# A nanobody against a GntR-family regulator from Nocardiopsis

The target, a Nocardiopsis transcriptional regulator of the GntR family, or possibly one domain of it: MTTPLPDGYGPNSRIKEGPEPKYVQLAAILAARIDRGDFPEDTPLPSVAKLQTAYGVSRGTAQRAVSVLAEHGRVRVSNGKGAWPVHT

The starting nanobody: EVQLVESGGGLVQAGGSLRLSCAASGFTFSKYIMTWYRQAPGKEREWVAAIDSGGYTDYADSVKGRFTISRDNSKNTVYLQMNSLKPEDTAVYYCNVLDFKRGGGALRYWGQGTQVTVSS

The two are predicted to dock like this:
């Protein structure tokens, strides 16, 4: 039986060793922050470098988290300049 | 509605192999991260392997080199090839998908699980 469950990640969650891939954790956290309105109109997500510092993750991890959000329609990536949340 | 159905579990001797499958429906399979978790009796559920939409794989240290996750988007199915099985791999194995839909952060959907038992 498949039951939808709320994610255990909120906008203030921290990355943990071991419970699942860090890029999955980071994507879930950023999605929660988008939903909370942390990135209002015309405000991009933090850069990959800032995500690395803020969450203690590698560049590859931060890049993959943003890519996952783009694949799910939660952000729009623009010409290597950044990622913006898809509002509505 | 999202549905995940695991299969392929069973009893196997240590050193043997099994291939688990997870058939998915109710979402655009190719866009989602698919993961395998397992839960042994009396233990918390632990992550085993993940594969993203582009085919990038990642594994828990305890299974690296022995387990391989793969996906076939044409069949909406994710697989876990388990080789060199050990008694400590005995668990119910679950597949999982994360959905990053608006309004809930990320949501998880779980299958029913398939039992894997590795005898010594």
């Amino acid at each position: 039986m498949t039951t939808p469950l709320p994610d255990g990640y909120g906008p203030n969650s921290r990355i943990k060793e071991g419970p699942e891939p860090k890029y999955v954790q980071l994507a879930a956290i950023l999605a929660a922050r988008i939903d909370r309105g942390d990135f209002p109109e015309d405000t991009p997500l933090p850069s990959v470098a800032k995500l690395q510092t803020a969450y203690g993750v590698s560049r590859g991890t931060a890049q993959r988290a943003v890519s996952v959000l783009a694949e799910h329609g939660r952000v729009r990536v623009s010409n290597g300049k950044g990622a913006w949340p898809v509002h509505t | 509605e999202v549905q995940l159905v695991e299969s392929g579990g069973g009893l196997v001797q240590a050193g043997g192999s099994l291939r688990l499958s997870c058939a998915a429906s109710g979402f655009t399979f190719s866009k989602y991260i698919m993961t395998w978790y397992r839960q042994a009796p009396g233990k918390e559920r632990e992550w085993v392997a993940a594969i993203d939409s582009g085919g990038y794989t990642d594994y828990a240290d305890s299974v690296k080199g022995r387990f391989t996750i793969s996906r076939d988007n044409s069949k909406n199915t994710v697989y876990l090839q388990m080789n060199s099985l050990k008694p400590e791999d005995t668990a119910v194995y679950y597949c999982n998908v994360l959905d990053f839909k608006r309004g809930g952060g990320a949501l998880r959907y779980w299958g029913q699980g398939t039992q894997v038992t590795v005898s010594s």

The site spans helical target residues from Tyr23 to Asp35 and from Arg64 to His72, along with the N-terminal strand and a loop bearing Glu20. At the start, binder Ile33 and Phe100 rest on the helices, while binder Asp52 and Arg108 pair with target Arg64 and Glu20, respectively. Numbering is sequential along each chain and follows no antibody scheme. All structures and binding effects here are computed rather than measured.

## The helical face and the N-terminal edge

The first variant combines I33A in CDR1 with A106P in CDR3, and it is modeled to impair binding. Originally, Ile33 lies against target Tyr23, Val24 and Val68, and the Ala106 backbone hydrogen-bonds to that of target Asp7. Alanine offers less nonpolar surface than isoleucine, and proline has no backbone NH. Either could matter, but the variant cannot be placed reliably.

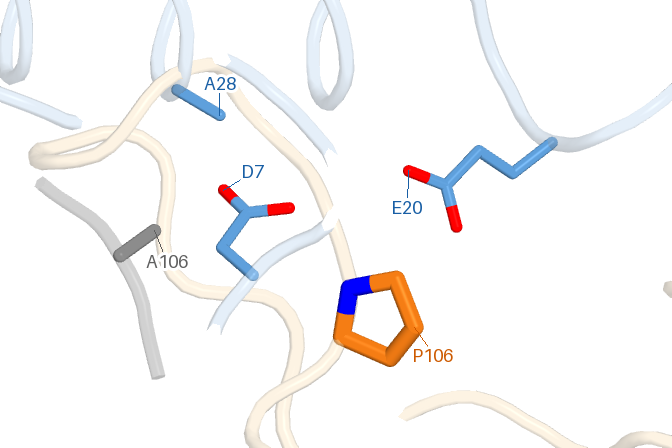
A106P, laid onto the earlier pose, with the old side chain gray, the new one orange, and target Asp7, Glu20 and Ala28 blue. Throughout, dashed lines are the polar contacts of just the one model drawn; only those that persist from model to model count as bonds in the text.

With I33K and A106N on the binder, predicted binding is down against the running best, still the starting design. No dependable pose emerges. Lysine would bring charge to a nonpolar patch, and asparagine might crowd target Ala28, where Ala106 fits.

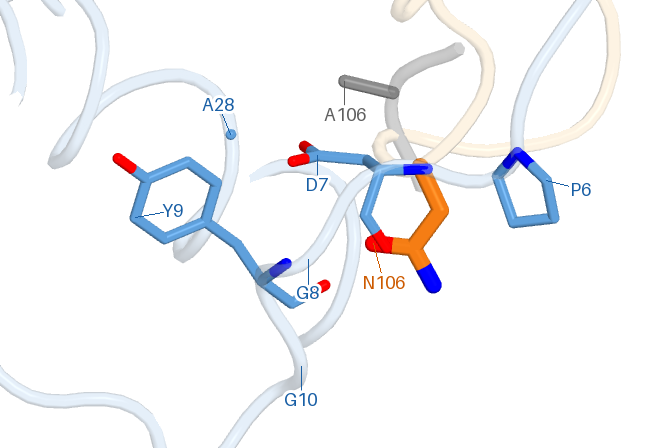
A106N, laid onto the earlier pose, near target Asp7, Tyr9 and Ala28.

Once Y56L in CDR2 and R108F in CDR3 are introduced, binding is expected to decrease. Tyr56 ordinarily leans on target Tyr23 and Arg64, and Arg108 forms a salt bridge with target Glu20. The new geometry is uncertain, but leucine lacks the aromatic face and phenylalanine cannot supply the charge.

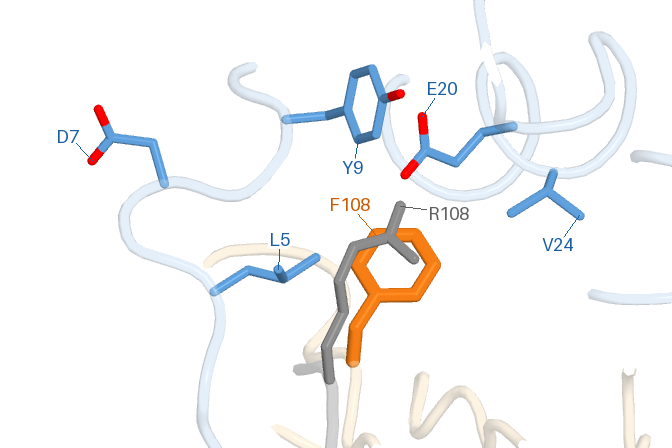
R108F near target Leu5, Asp7, Glu20 and Val24.

The predicted outcome for A106S alone is a wash, and it is not kept. Alanine sits snugly against target Asp7 and Ala28, whereas serine only grazes them, and binder Ile33 loses touch with target Tyr23. A small polar residue seems tolerable here.

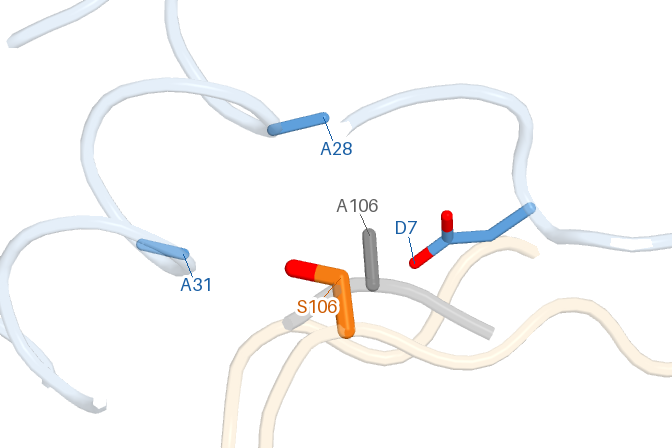
A106S beside target Asp7, Ala28 and Ala31.

On this prediction, S53A in CDR2 would make little difference, so serine stays. Either residue only brushes target Glu71, suggesting that the hydroxyl contributes little at this stage. Elsewhere, binder Arg108 gains contact with target Asp7, and binder Ile33 parts from target Tyr23.

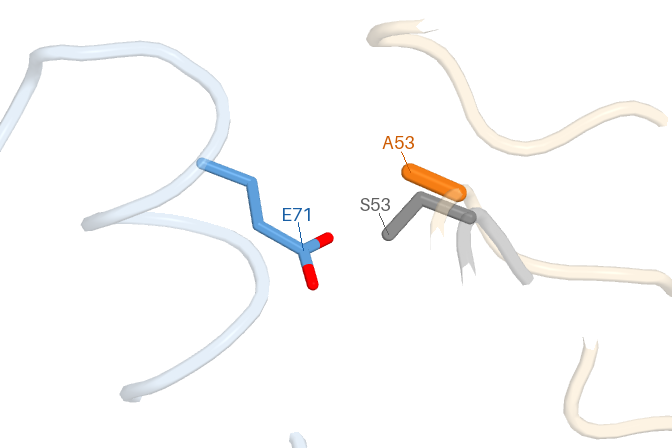
S53A beside target Glu71.

The CDR3 variant L107I is predicted to bind tighter and becomes the running best. Leucine makes only glancing contact with target Leu5, and isoleucine has no consistent partner, so the contacts do not explain the gain. Its β-branched side chain may favor a useful backbone shape.

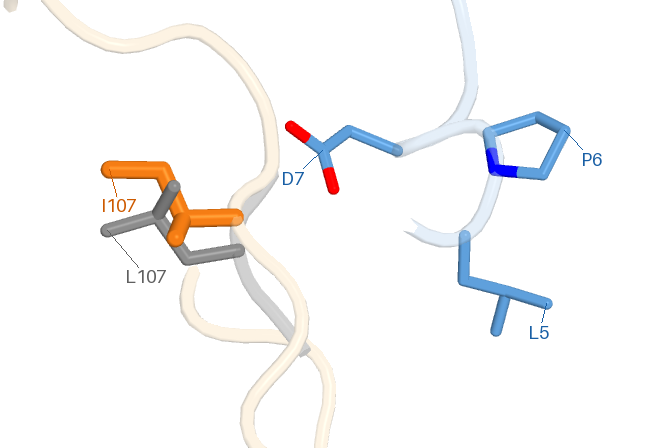
L107I near target Leu5, Pro6 and Asp7.

## Around target His72

Modeled together, K31N in CDR1 and D99R in CDR3 appear to impair binding. Lys31 hydrogen-bonds to target His72 through its backbone, while Asp99 has no lasting target contact. With neither side chain clearly engaged and no trustworthy pose for the variant, the cause remains open.

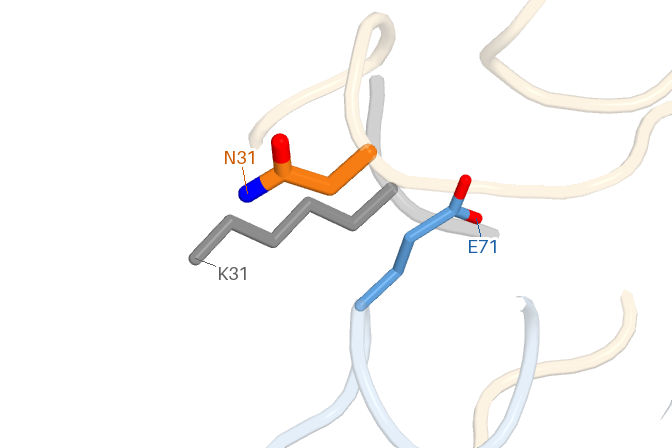
K31N near target Glu71.

With Y32R in CDR1, predicted binding is about flat, and the mutation is not retained. Arginine lies against target His72 as tyrosine does, its planar guanidinium group perhaps standing in for the ring.

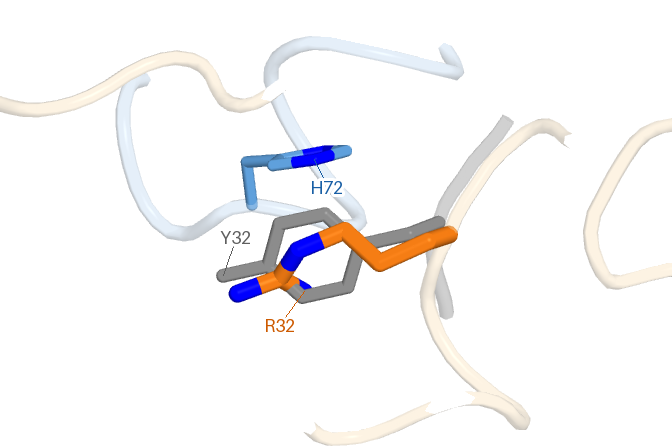
Y32R beside target His72.

Once Y32D and R108V are combined, binding is expected to fall sharply. The variant has no reliable placement. Aspartate offers target His72 much less surface than tyrosine, and valine cannot pair with target Glu20. Both variants lacking Arg108 thus fare worse, which suggests that its salt bridge matters, though neither isolates it.

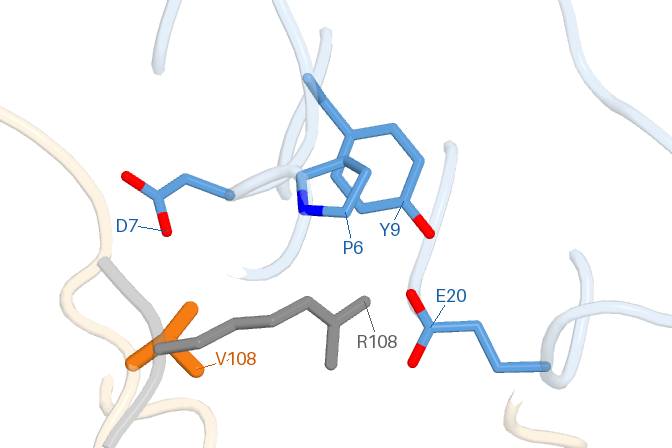
R108V, laid onto the earlier pose, near target Asp7, Tyr9 and Glu20.

## The rim of the helical face

The computed outcome for D58H in CDR2 with G104Y in CDR3 is a gain, and both carry forward. His58 gives up aspartate's salt bridge to target Arg64, but keeps contact with target Pro21 and adds Tyr23, a suitable partner for a ring. Tyr104 makes a backbone hydrogen bond to target Asp35, which glycine scarcely reaches. Binder Asp52 also gains a hydrogen bond to target Tyr23. The credit cannot be divided between the mutations.

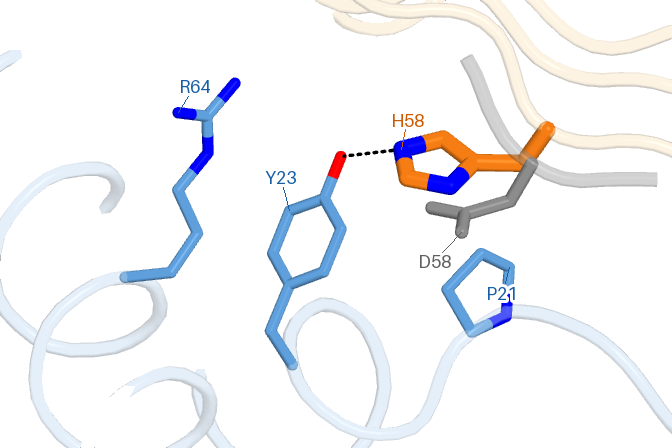
D58H among target Pro21, Tyr23 and Arg64.

On this prediction, D99E with Y109F, both in CDR3, would make binding weaker. Phe109 still rests on target Pro4 despite shedding the hydroxyl. Glu99 loses aspartate's faint contact with target His72, and binder His58 leaves target Tyr23. These modest shifts do not identify the responsible mutation.

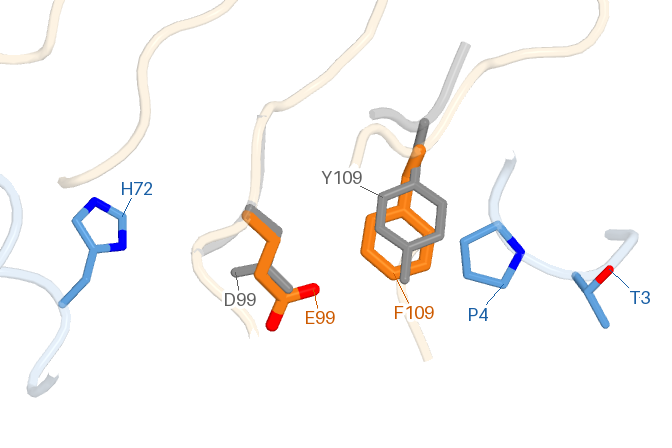
Y109F and D99E with target Thr3, Pro4 and His72.

Set against the running best, the variant pairing Y32R with D99E is predicted to bind far tighter, and it takes over. Locally, little changes: position 32 still lies on target His72, and position 99 still grazes it. Elsewhere, binder Phe100 adds contacts with target Ala31 and Leu69, and binder Ala106 regains its backbone bond to target Asp7. The backbone bonds from binder Lys31 to target His72 and from binder Phe100 to target Arg74 disappear, as does the His58 contact with target Tyr23.

Better seating of Phe100 may explain the gain. Since Y32R alone is neutral in an earlier design and D99E loses alongside Y109F, the benefit seems to depend on the combination or its background.

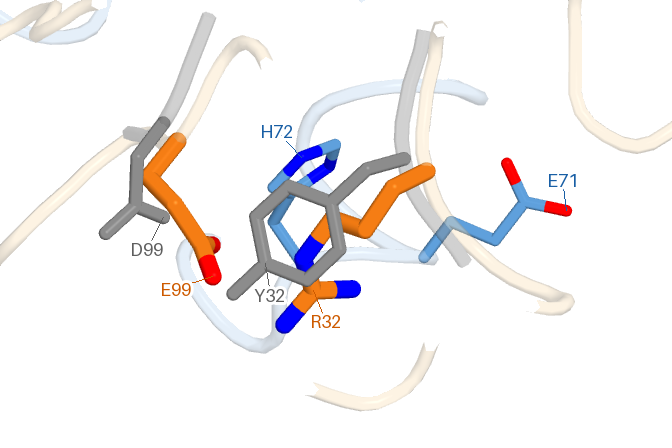
Y32R and D99E near target Glu71 and His72.

Modeled next is K101P in CDR3, which appears to enhance binding and is kept. Both residues only skim target Asp35 and Arg74, but binder Phe100 recovers its backbone bond to that arginine, and binder His58 returns to target Tyr23. Proline may steady the loop, and it also removes a positive charge near target Arg74.

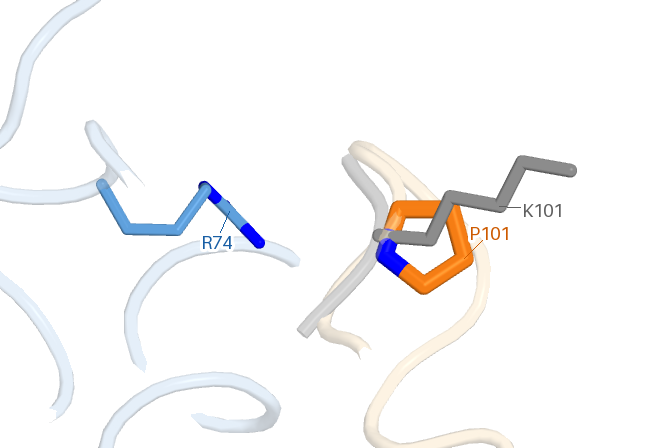
K101P beside target Arg74.

## Along the helix bearing target Arg64 and Glu71

With R32Q and S53V on the binder, predicted binding is far down. In the running best, Arg32 hydrogen-bonds to the backbone of target Glu71, and Ser53 now bonds to that residue too. Glutamine stays against target His72 and bonds there instead, while valine has no hydroxyl to offer. Losing both links to Glu71 is a plausible cause, and binder Phe100 also slips off target Ala28.

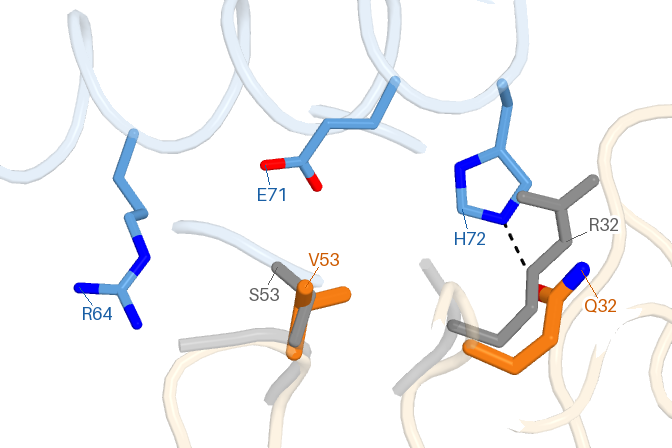
R32Q and S53V near target Arg64, Glu71 and His72.

Once D52T is made in CDR2, binding is expected to drop steeply. Aspartate forms a salt bridge with target Arg64, whereas neutral threonine merely brushes target Tyr23. As a lone mutation, this gives the clearest evidence for the value of a particular charge pair.

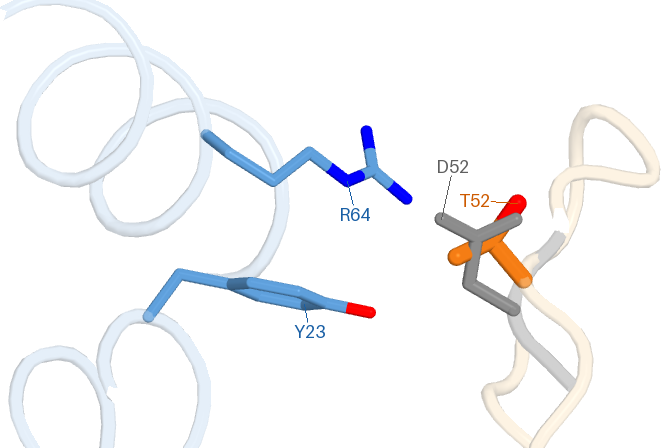
D52T beside target Tyr23 and Arg64.

The predicted outcome for S53D with A106E is a large loss, with no dependable pose. Ser53 bonds to target Glu71, and Ala106 fits against target Asp7 and Ala28. Each mutation would set a carboxylate beside an acidic target residue, so repulsion is a reasonable inference.

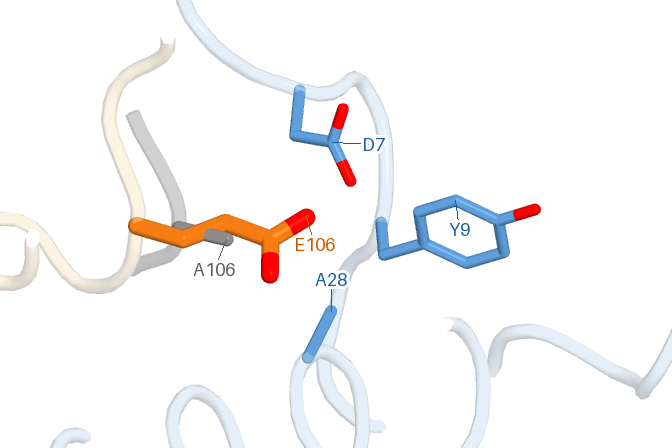
A106E, laid onto the earlier pose, near target Asp7, Tyr9 and Ala28.

On this prediction, D52Y with F100Y would make binding much weaker, and the variant's placement is uncertain. Tyr52 cannot keep the salt bridge to target Arg64. Tyr100 would bring a hydroxyl into the largely nonpolar pocket that phenylalanine fills. Because replacing Asp52 alone is already costly, the share due to F100Y is unknown.

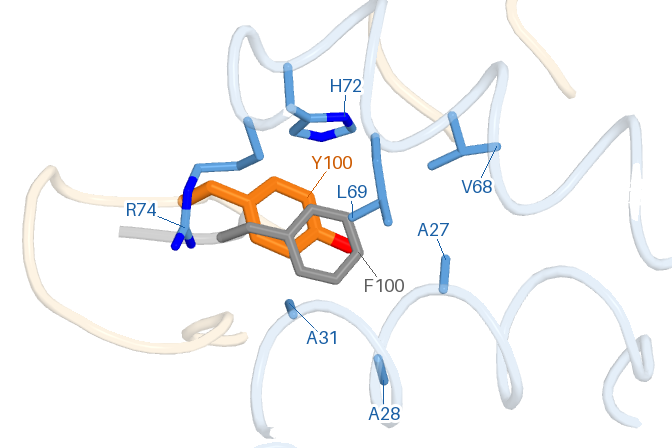
F100Y, laid onto the earlier pose, among target Ala27, Ala28, Ala31, Val68, Leu69 and His72.

## The interface as a whole

The best design overall carries Y32R, D58H, D99E, K101P, G104Y and L107I. It has a confidently modeled interface and is predicted to bind far better than the start.

Its sequence: EVQLVESGGGLVQAGGSLRLSCAASGFTFSKRIMTWYRQAPGKEREWVAAIDSGGYTHYADSVKGRFTISRDNSKNTVYLQMNSLKPEDTAVYYCNVLEFPRGYGAIRYWGQGTQVTVSS

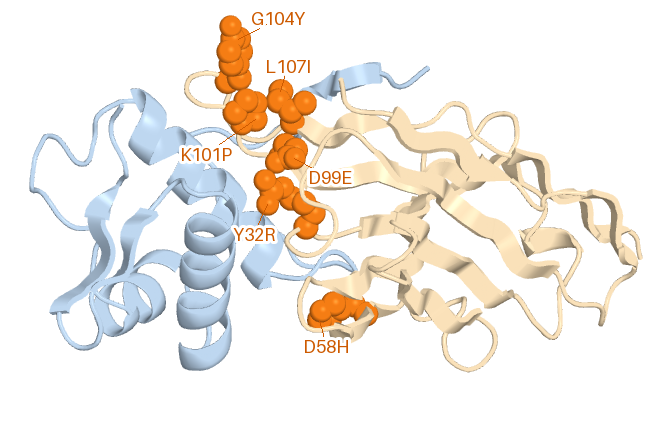
The whole final complex, with the target pale blue, the binder pale orange, and side chains that differ from the start as orange spheres.

The predictions favor a nonpolar center ringed by matched polar groups. Binder Phe100 fills the pocket formed by target Ala27, Ala28, Ala31, Val68, Leu69 and His72, with binder Ile33 also on Val68. Around them, the binder does best with aspartate at 52 for target Arg64, arginine at 108 for target Asp7 and Glu20, and the hydrogen-bond donors Arg32 and Ser53 for target Glu71.

In CDR3, the models favor proline at 101, a small residue at 106, and isoleucine at 107, which in the final complex lies along target Pro4, Leu5 and Pro6. Binder Arg32 with Glu99, and His58 with Tyr104, are supported as pairs. The predictions argue most directly against giving up Asp52. With less certainty, because the mutations come in pairs, they also disfavor removing Arg108, shrinking or charging Ile33, enlarging position 106 beyond serine, and placing acidic side chains against target Asp7 or Glu71.